Fitting a minibinder to butyryl-CoA dehydrogenase

How can a small protein cover an oily surface that is interrupted by positive charges? This site on a Bacillaceae butyryl-CoA dehydrogenase posed that problem, with aromatic and aliphatic side chains lying among lysines and arginines. Burying the first kind is generally rewarding, while burying the second without a partner can be costly.

The target sequence: MDFMNGGLVQMSLGIAIAARNEALRFAQTYRPNTLSRPIATTPEVQRKIADMEWQLIHAHHFLYAVADLWDRYPEKRTEMKEELAAVKLVATNTALEVVDGAMRIVGGQSLFADSPLGRYYRDVRAGLHNPPADDLTLAWLAKRALSDNKQ

The starting 78-residue binder: SKEKRAELERLLAAVRKAGQKVNAAQRAGDKKKTKEAIAELRKAHDAADKFVKDNPEVNISFQDMLMLVIVEIFLASQ

Computed backbone of the complex, before any changes:
Amino acid sequence: MDFMNGGLVQMSLGIAIAARNEALRFAQTYRPNTLSRPIATTPEVQRKIADMEWQLIHAHHFLYAVADLWDRYPEKRTEMKEELAAVKLVATNTALEVVDGAMRIVGGQSLFADSPLGRYYRDVRAGLHNPPADDLTLAWLAKRALSDNKQ
Amino acid sequence: SKEKRAELERLLAAVRKAGQKVNAAQRAGDKKKTKEAIAELRKAHDAADKFVKDNPEVNISFQDMLMLVIVEIFLASQ
């Protein structure tokens, strides 16, 4: 099972970017009968687009910063376990939120067989639920933080 | 060194193999094989973790260390 290696992070964010791109394509081309222009011109869709964008920006910079520390300080790699745990949390949760947002922009058509969004949602959910579950990671982080107070 | 690189690769391969066994046993619903695979994973993980701590000069990839952290968190819950 591929989910127990580092490929999960890259796959989750790649799917999120693909979902964002599909939602943008749809929003710029879909013209409902009640609107004589694409839905991308409406404030409601623009807010959903902005929500995807800032979450991707945030996740990208966090993951880059961790990778940069990793590359620059090889001697500290064994001290970066908490950051690496956070990498999984950020990547999988951001991916779920972005794919969900993309599906909300596209609406019911996102569930049709010819839309890739349904598959993207299942794939990011598979990544999110790949062991360990978030609750276990959060408990592990809390336990390590509390252990700093002994001794 | 070339010998220490080879040892790290062997240790990481053992972690991946045991992790695959855990995933397979869990999918099959086989509780006995799941417990056996978790025990194998714990041994493999502890050996790799100790090696990485003891040999910081041996380069480990970001993806491999992420795997070790993910496995550590999983094992802590077992």

All structures and binding effects here were computed, and none was measured. The binder lay mainly along its third helix, which ran from target W70 past K81 and L84 to W140. Each round changed the binder and compared the result with the baseline, the best design up to then.

Round 1 tried I70D+A76L. Binder I70 had rested against target K88 and P132, while A76 only grazed W140. Predicted binding was weaker. The binder took a different pose, with D70 hydrogen bonding to target Q10 and Y64 and L76 finding no lasting partner. The new bonds apparently did not repay the rearrangement.

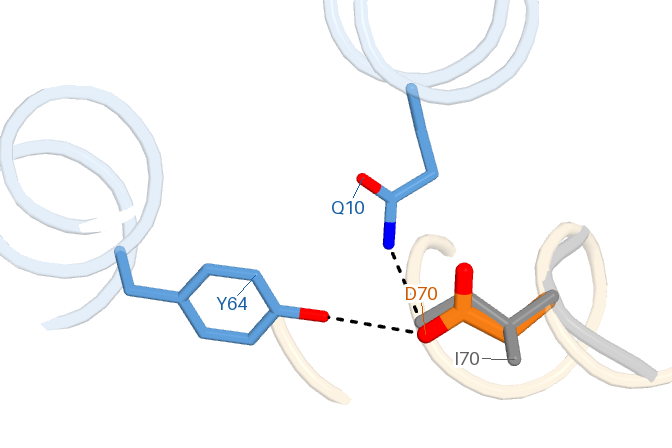
I70D near target Q10 and Y64, with the old binder laid onto the new pose (old side chain gray, new orange, target residues blue). Here and below, any dashes link polar atoms that lie close in one sampled model; the discussion ignores those that don't recur across predictions.

Round 2 made Q63M, replacing a third-helix glutamine that lay against target G6. Predicted affinity decreased. Methionine still reached G6, but neighboring binder F62 lost target V87, so the swap may have disturbed local packing.

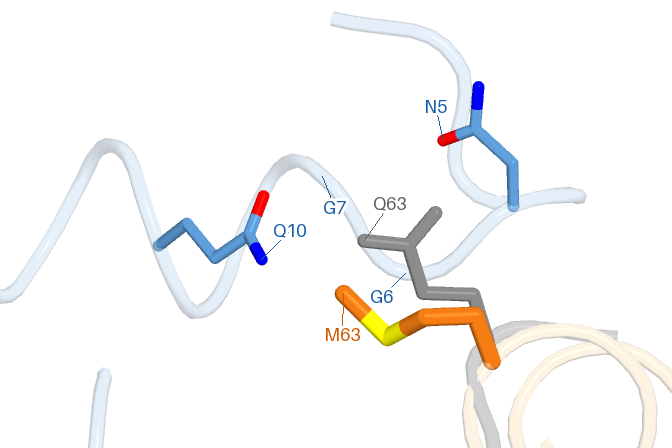
Q63M beside target N5, G6, G7 and Q10.

Round 3 combined K53L+F62M. In the second helix, K53 had sat near the like charge of target K81, while F62 had contacted V66, W70, L84 and V87. The pair was predicted to strengthen binding and became the baseline. L53 brushed target T78, and M62 settled against A67, W70 and L84. Elsewhere, binder N23 gained a hydrogen bond to the target's M1 backbone, and L41 and V71 reached F3, although L66 lost G6. Less repulsion and a more adaptable side chain could both have helped.

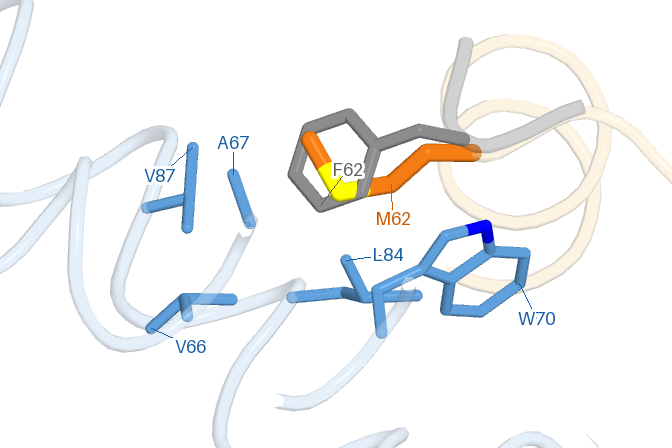
F62M among target V66, A67, W70, L84 and V87.

Round 4 introduced R16K in the first helix, where arginine leaned on target M4. Predicted affinity was essentially unchanged. Lysine kept that contact, plausibly through its similar hydrocarbon stem, though some binder contacts with target M1 and F3 disappeared.

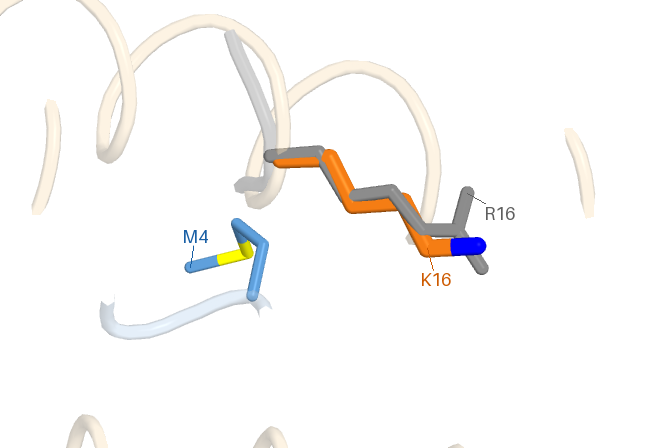
R16K next to target M4.

Round 5 tested Q20K at another residue touching target M4. The change was computed to be neutral. K20 had no consistent partner, suggesting that the glutamine had contributed little.

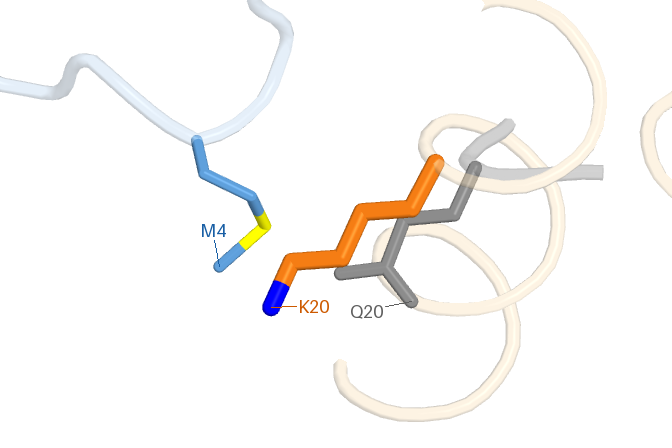
Q20K near target M4.

Round 6 paired M62L+E72G. M62 had nestled against target A67, W70 and L84, and E72 had formed salt bridges with K81 and R144 while touching W140. This was predicted to destabilize the complex severely. L62 kept the same partners, whereas G72 held none. Lost charge pairing and glycine's poor helix propensity were the likelier causes, though neither change was tested alone.

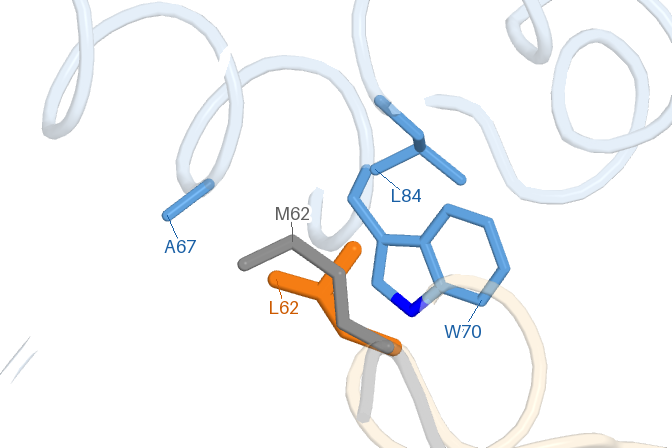
M62L against target A67, W70 and L84.

Round 7 brought V22W+L66F. Binder V22 had been at the fringe of target F3, and L66 had lain on L84. Predicted affinity increased, and both changes were carried forward. W22 only skimmed target M1, while F66 spanned L84, V87 and K88. The ring may have filled that patch better, although the gain belonged to the pair.

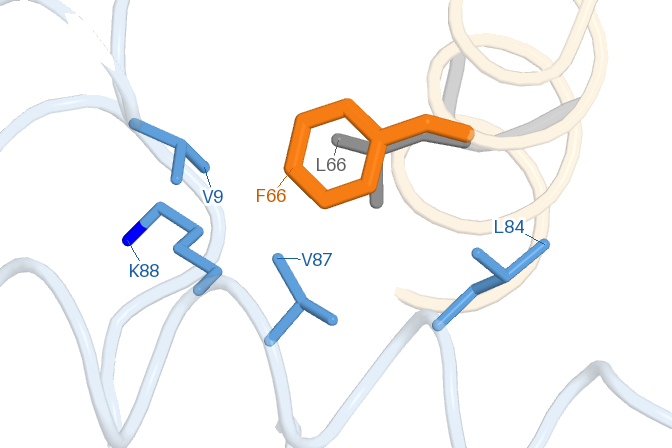
L66F with target V9, L84, V87 and K88.

Round 8 tried N23Q+I70E. In this baseline, N23 touched target D2, and I70 touched F3, K88 and P132. Predicted binding stayed about level. Q23 kept D2 and hydrogen bonded to the M1 backbone, while E70 retained only P132 and formed no salt bridge with K88. Binder L41 also lost F3, so gains and losses may have canceled.

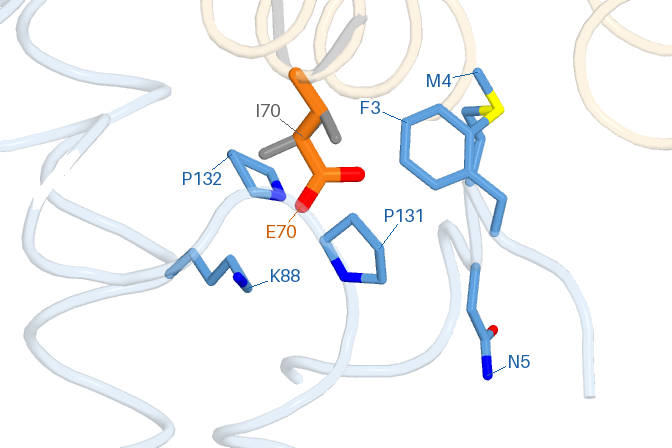
I70E amid target F3, M4, N5, K88, P131 and P132.

Round 9 made R16I+I70W, replacing an arginine now only glancing off target M4 and the isoleucine beside F3, K88 and P132. Predicted affinity hardly moved. I16 pressed on M4, and W70 met target L8, K88 and P132. However, binder L41 lost F3 and F66 lost K88, so the added bulk seemed merely to trade contacts.

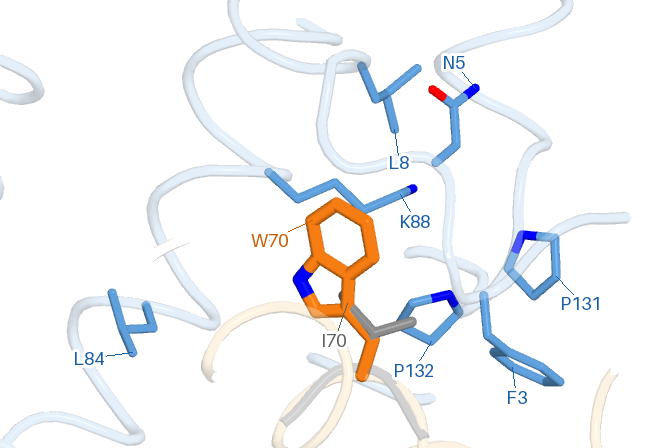
I70W with target F3, L8, K88, P132 and nearby residues.

Round 10 applied Q63T+F66D. Q63 had bordered target G6, and F66 had covered L84, V87 and K88. The combination was computed to be unfavorable. T63 had no stable contact and D66 scarcely reached L84, though binder M65 picked up T78. A short, charged side chain was probably a poor cover for this greasy patch, and losing G6 may have added to the cost.

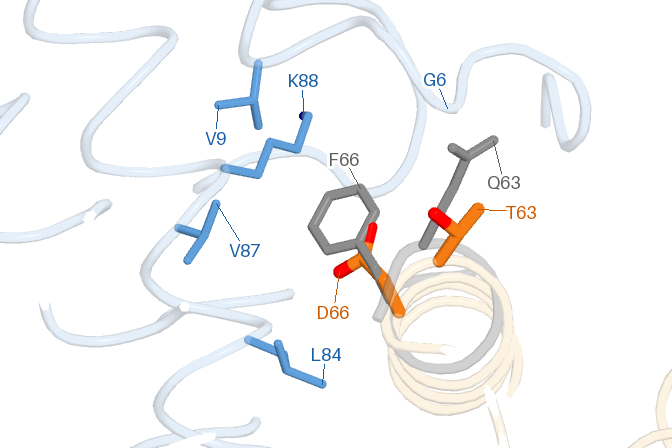
F66D and Q63T facing target G6, V9, L84, V87 and K88.

Round 11 tested N23V+E72P, removing the asparagine beside target D2 and the glutamate that engaged K81, R144 and W140. Predicted binding was far weaker, and no reliable pose emerged. Proline offers no charge and tends to break helices, making it the likelier source of trouble.

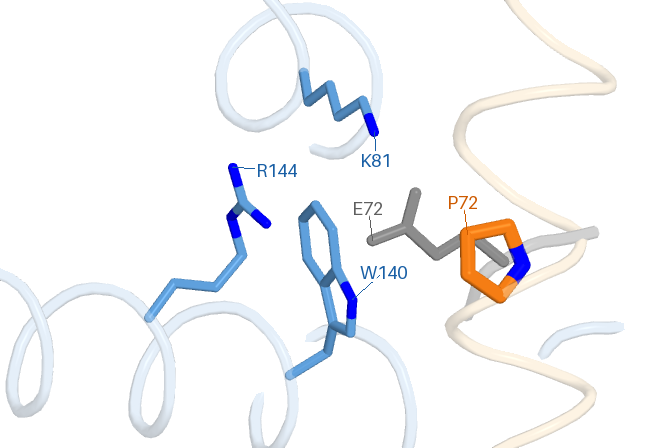
E72P near target K81, W140 and R144, with the variant laid onto the earlier design's pose.

Round 12 trimmed the side chain touching target F3, K88 and P132 with I70V. Predicted affinity was much the same. Valine contacted P131 and P132, and binder M65 traded K81 for T78. The position appeared to tolerate a smaller residue.

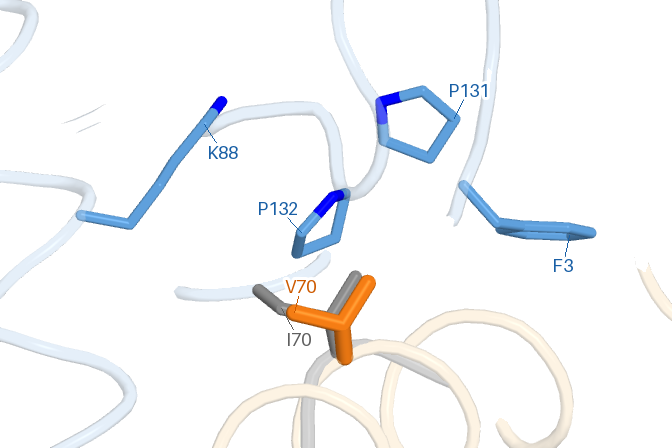
I70V beside target F3, K88, P131 and P132.

Round 13 made E72F alone, at the glutamate bridging target K81 and R144 next to W140. Predicted affinity decreased sharply. Phenylalanine still met W140, but the salt bridges were gone and binder M65 lost K81. Since phenylalanine suits a helix reasonably well, this pointed to the negative charge itself, consistent with the glycine and proline variants.

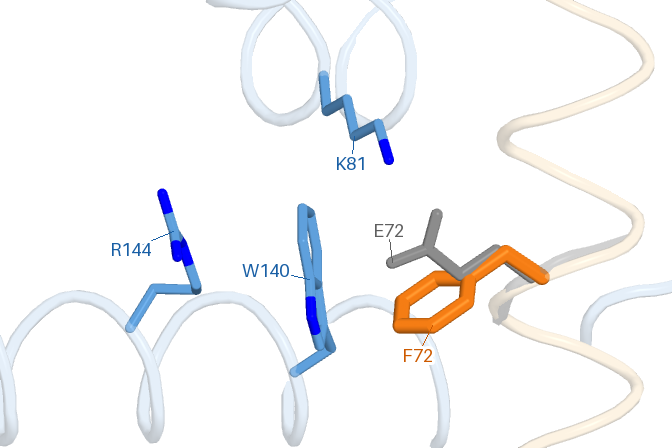
E72F among target K81, W140 and R144.

Round 14 introduced I70M, again replacing the isoleucine against target F3, K88 and P132. The change was predicted to stabilize the complex and joined the baseline. M70 touched K88 and P132 without gaining a partner, so the contacts did not explain the result. A flexible, unbranched chain may simply have fitted more comfortably.

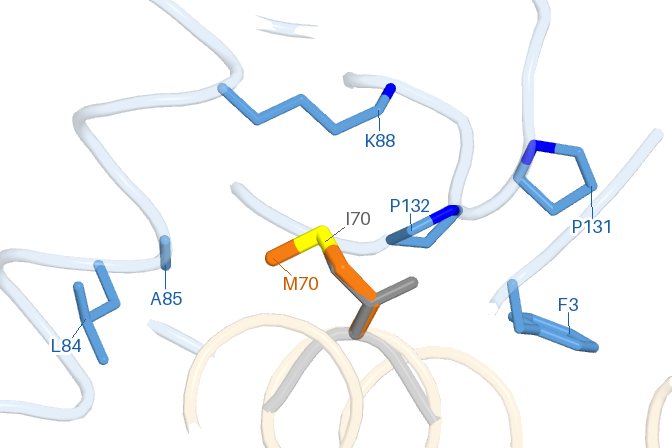
I70M with target F3, L84, A85, K88, P131 and P132.

Round 15 tried I73T, where isoleucine sat among target P132, L136, T137 and W140. It was predicted to weaken binding. Threonine lost T137, and surrounding contacts shuffled, with binder M70 leaving K88 and V69 moving from L84 to W140. A smaller, more polar residue probably filled this largely hydrophobic pocket less well.

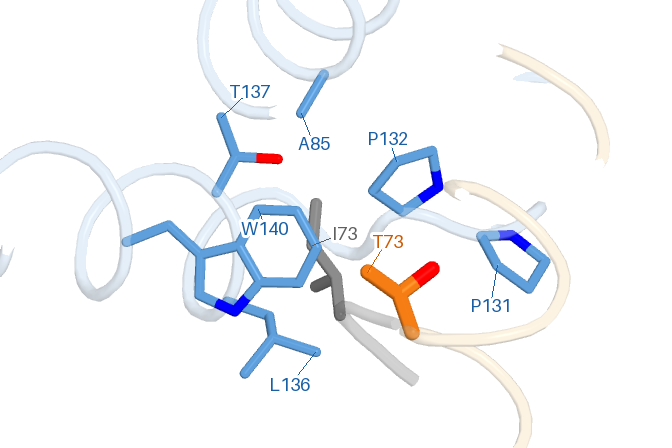
I73T within reach of target P132, L136, T137 and W140.

Round 16 combined Q20V+M62D. Q20 had been in faint contact with target M4, while M62 lay against A67, W70 and L84. The pair was computed to be highly unfavorable, and the binder could not be placed with confidence. As position 20 had accepted lysine, a charge forced onto the oily patch at 62 was the more plausible cause.

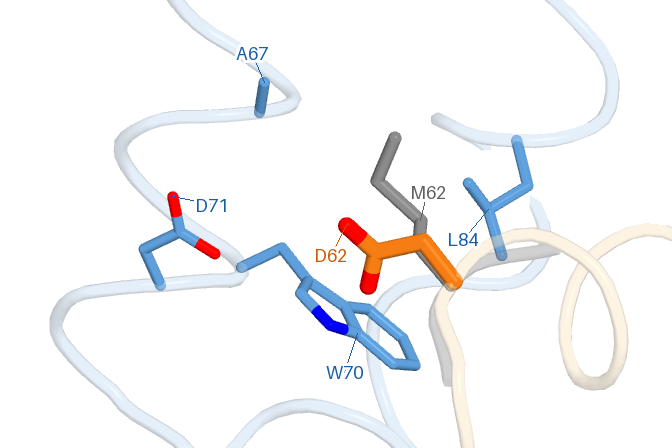
M62D near target A67, W70, D71 and L84, with the variant laid onto the earlier design's pose.

Round 17 paired Q63F+S77R, whose original residues touched target G6 and L136, respectively. Predicted binding was much weaker, with no dependable pose to inspect. Either larger side chain might have crowded the interface, and arginine also brought positive charge toward an already basic site.

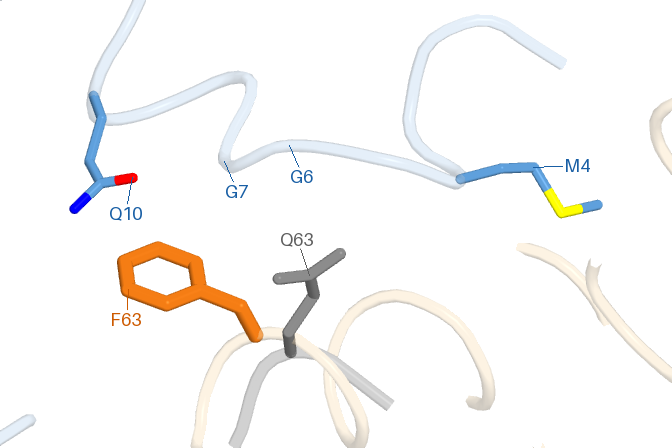
Q63F beside target M4, G6, G7 and Q10.

Round 18 made I73L, swapping the isoleucine among target P132, L136, T137 and W140 for its isomer. Predicted affinity decreased steeply. Like threonine, leucine lost T137. Despite some new packing nearby, binder E72 lost its salt bridge to R144, W22 left P131 and Q63 left G6. Together, the two substitutions suggested that this pocket needed isoleucine's shape as well as its hydrophobicity.

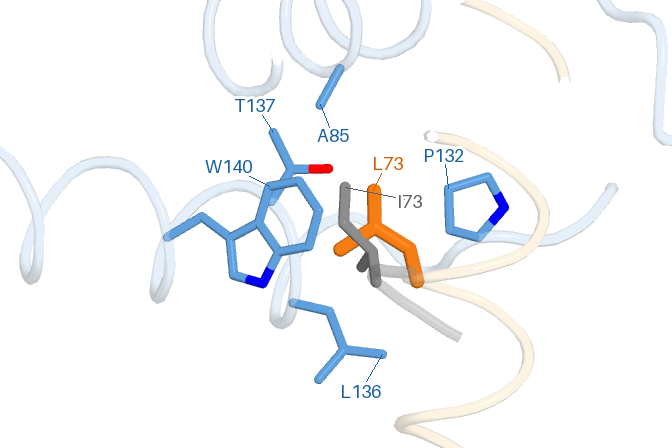
I73L with target A85, P132, L136, T137 and W140.

The best design came from round 14 and carried V22W+K53L+F62M+L66F+I70M. Its predicted binding was far stronger than the starting binder's, and its interface was modelled with confidence.

Its sequence: SKEKRAELERLLAAVRKAGQKWNAAQRAGDKKKTKEAIAELRKAHDAADKFVLDNPEVNISMQDMFMLVMVEIFLASQ

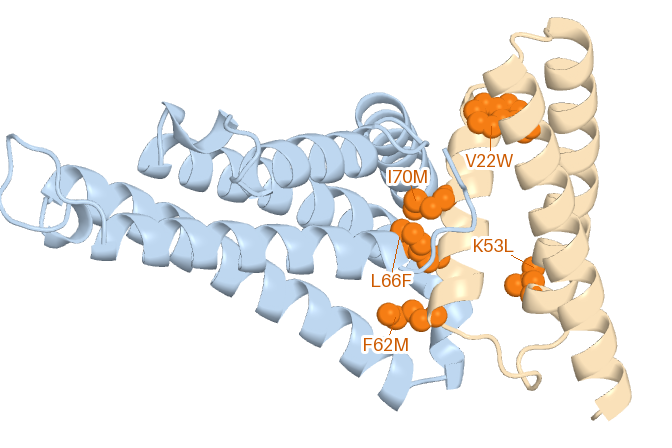
The whole final complex, with the target pale blue, the binder pale orange and side chains that differ from the start as orange spheres.

For this target, the predictions favor a hydrophobic helix face with a well-placed acid. The clearest needs were binder E72, pairing with target K81 and R144, and I73, fitting among P132, L136, T137 and W140. Methionine at 62 suited the patch around target W70, phenylalanine at 66 suited the area by K88, and methionine did best at the otherwise tolerant position 70. Binder W22, L41, V71 and F74 covered target F3, while the untested D49, M65 and V69 gathered around K81. Positions 16 and 20 seemed forgiving.

The predictions favor keeping Q63, since every variant replacing it fared worse. They argue against removing the charge at 72 or reshaping 73 and, less directly because those changes came in pairs, against aspartate at 62 or 66, arginine at 77, and a lysine at 53 facing target K81.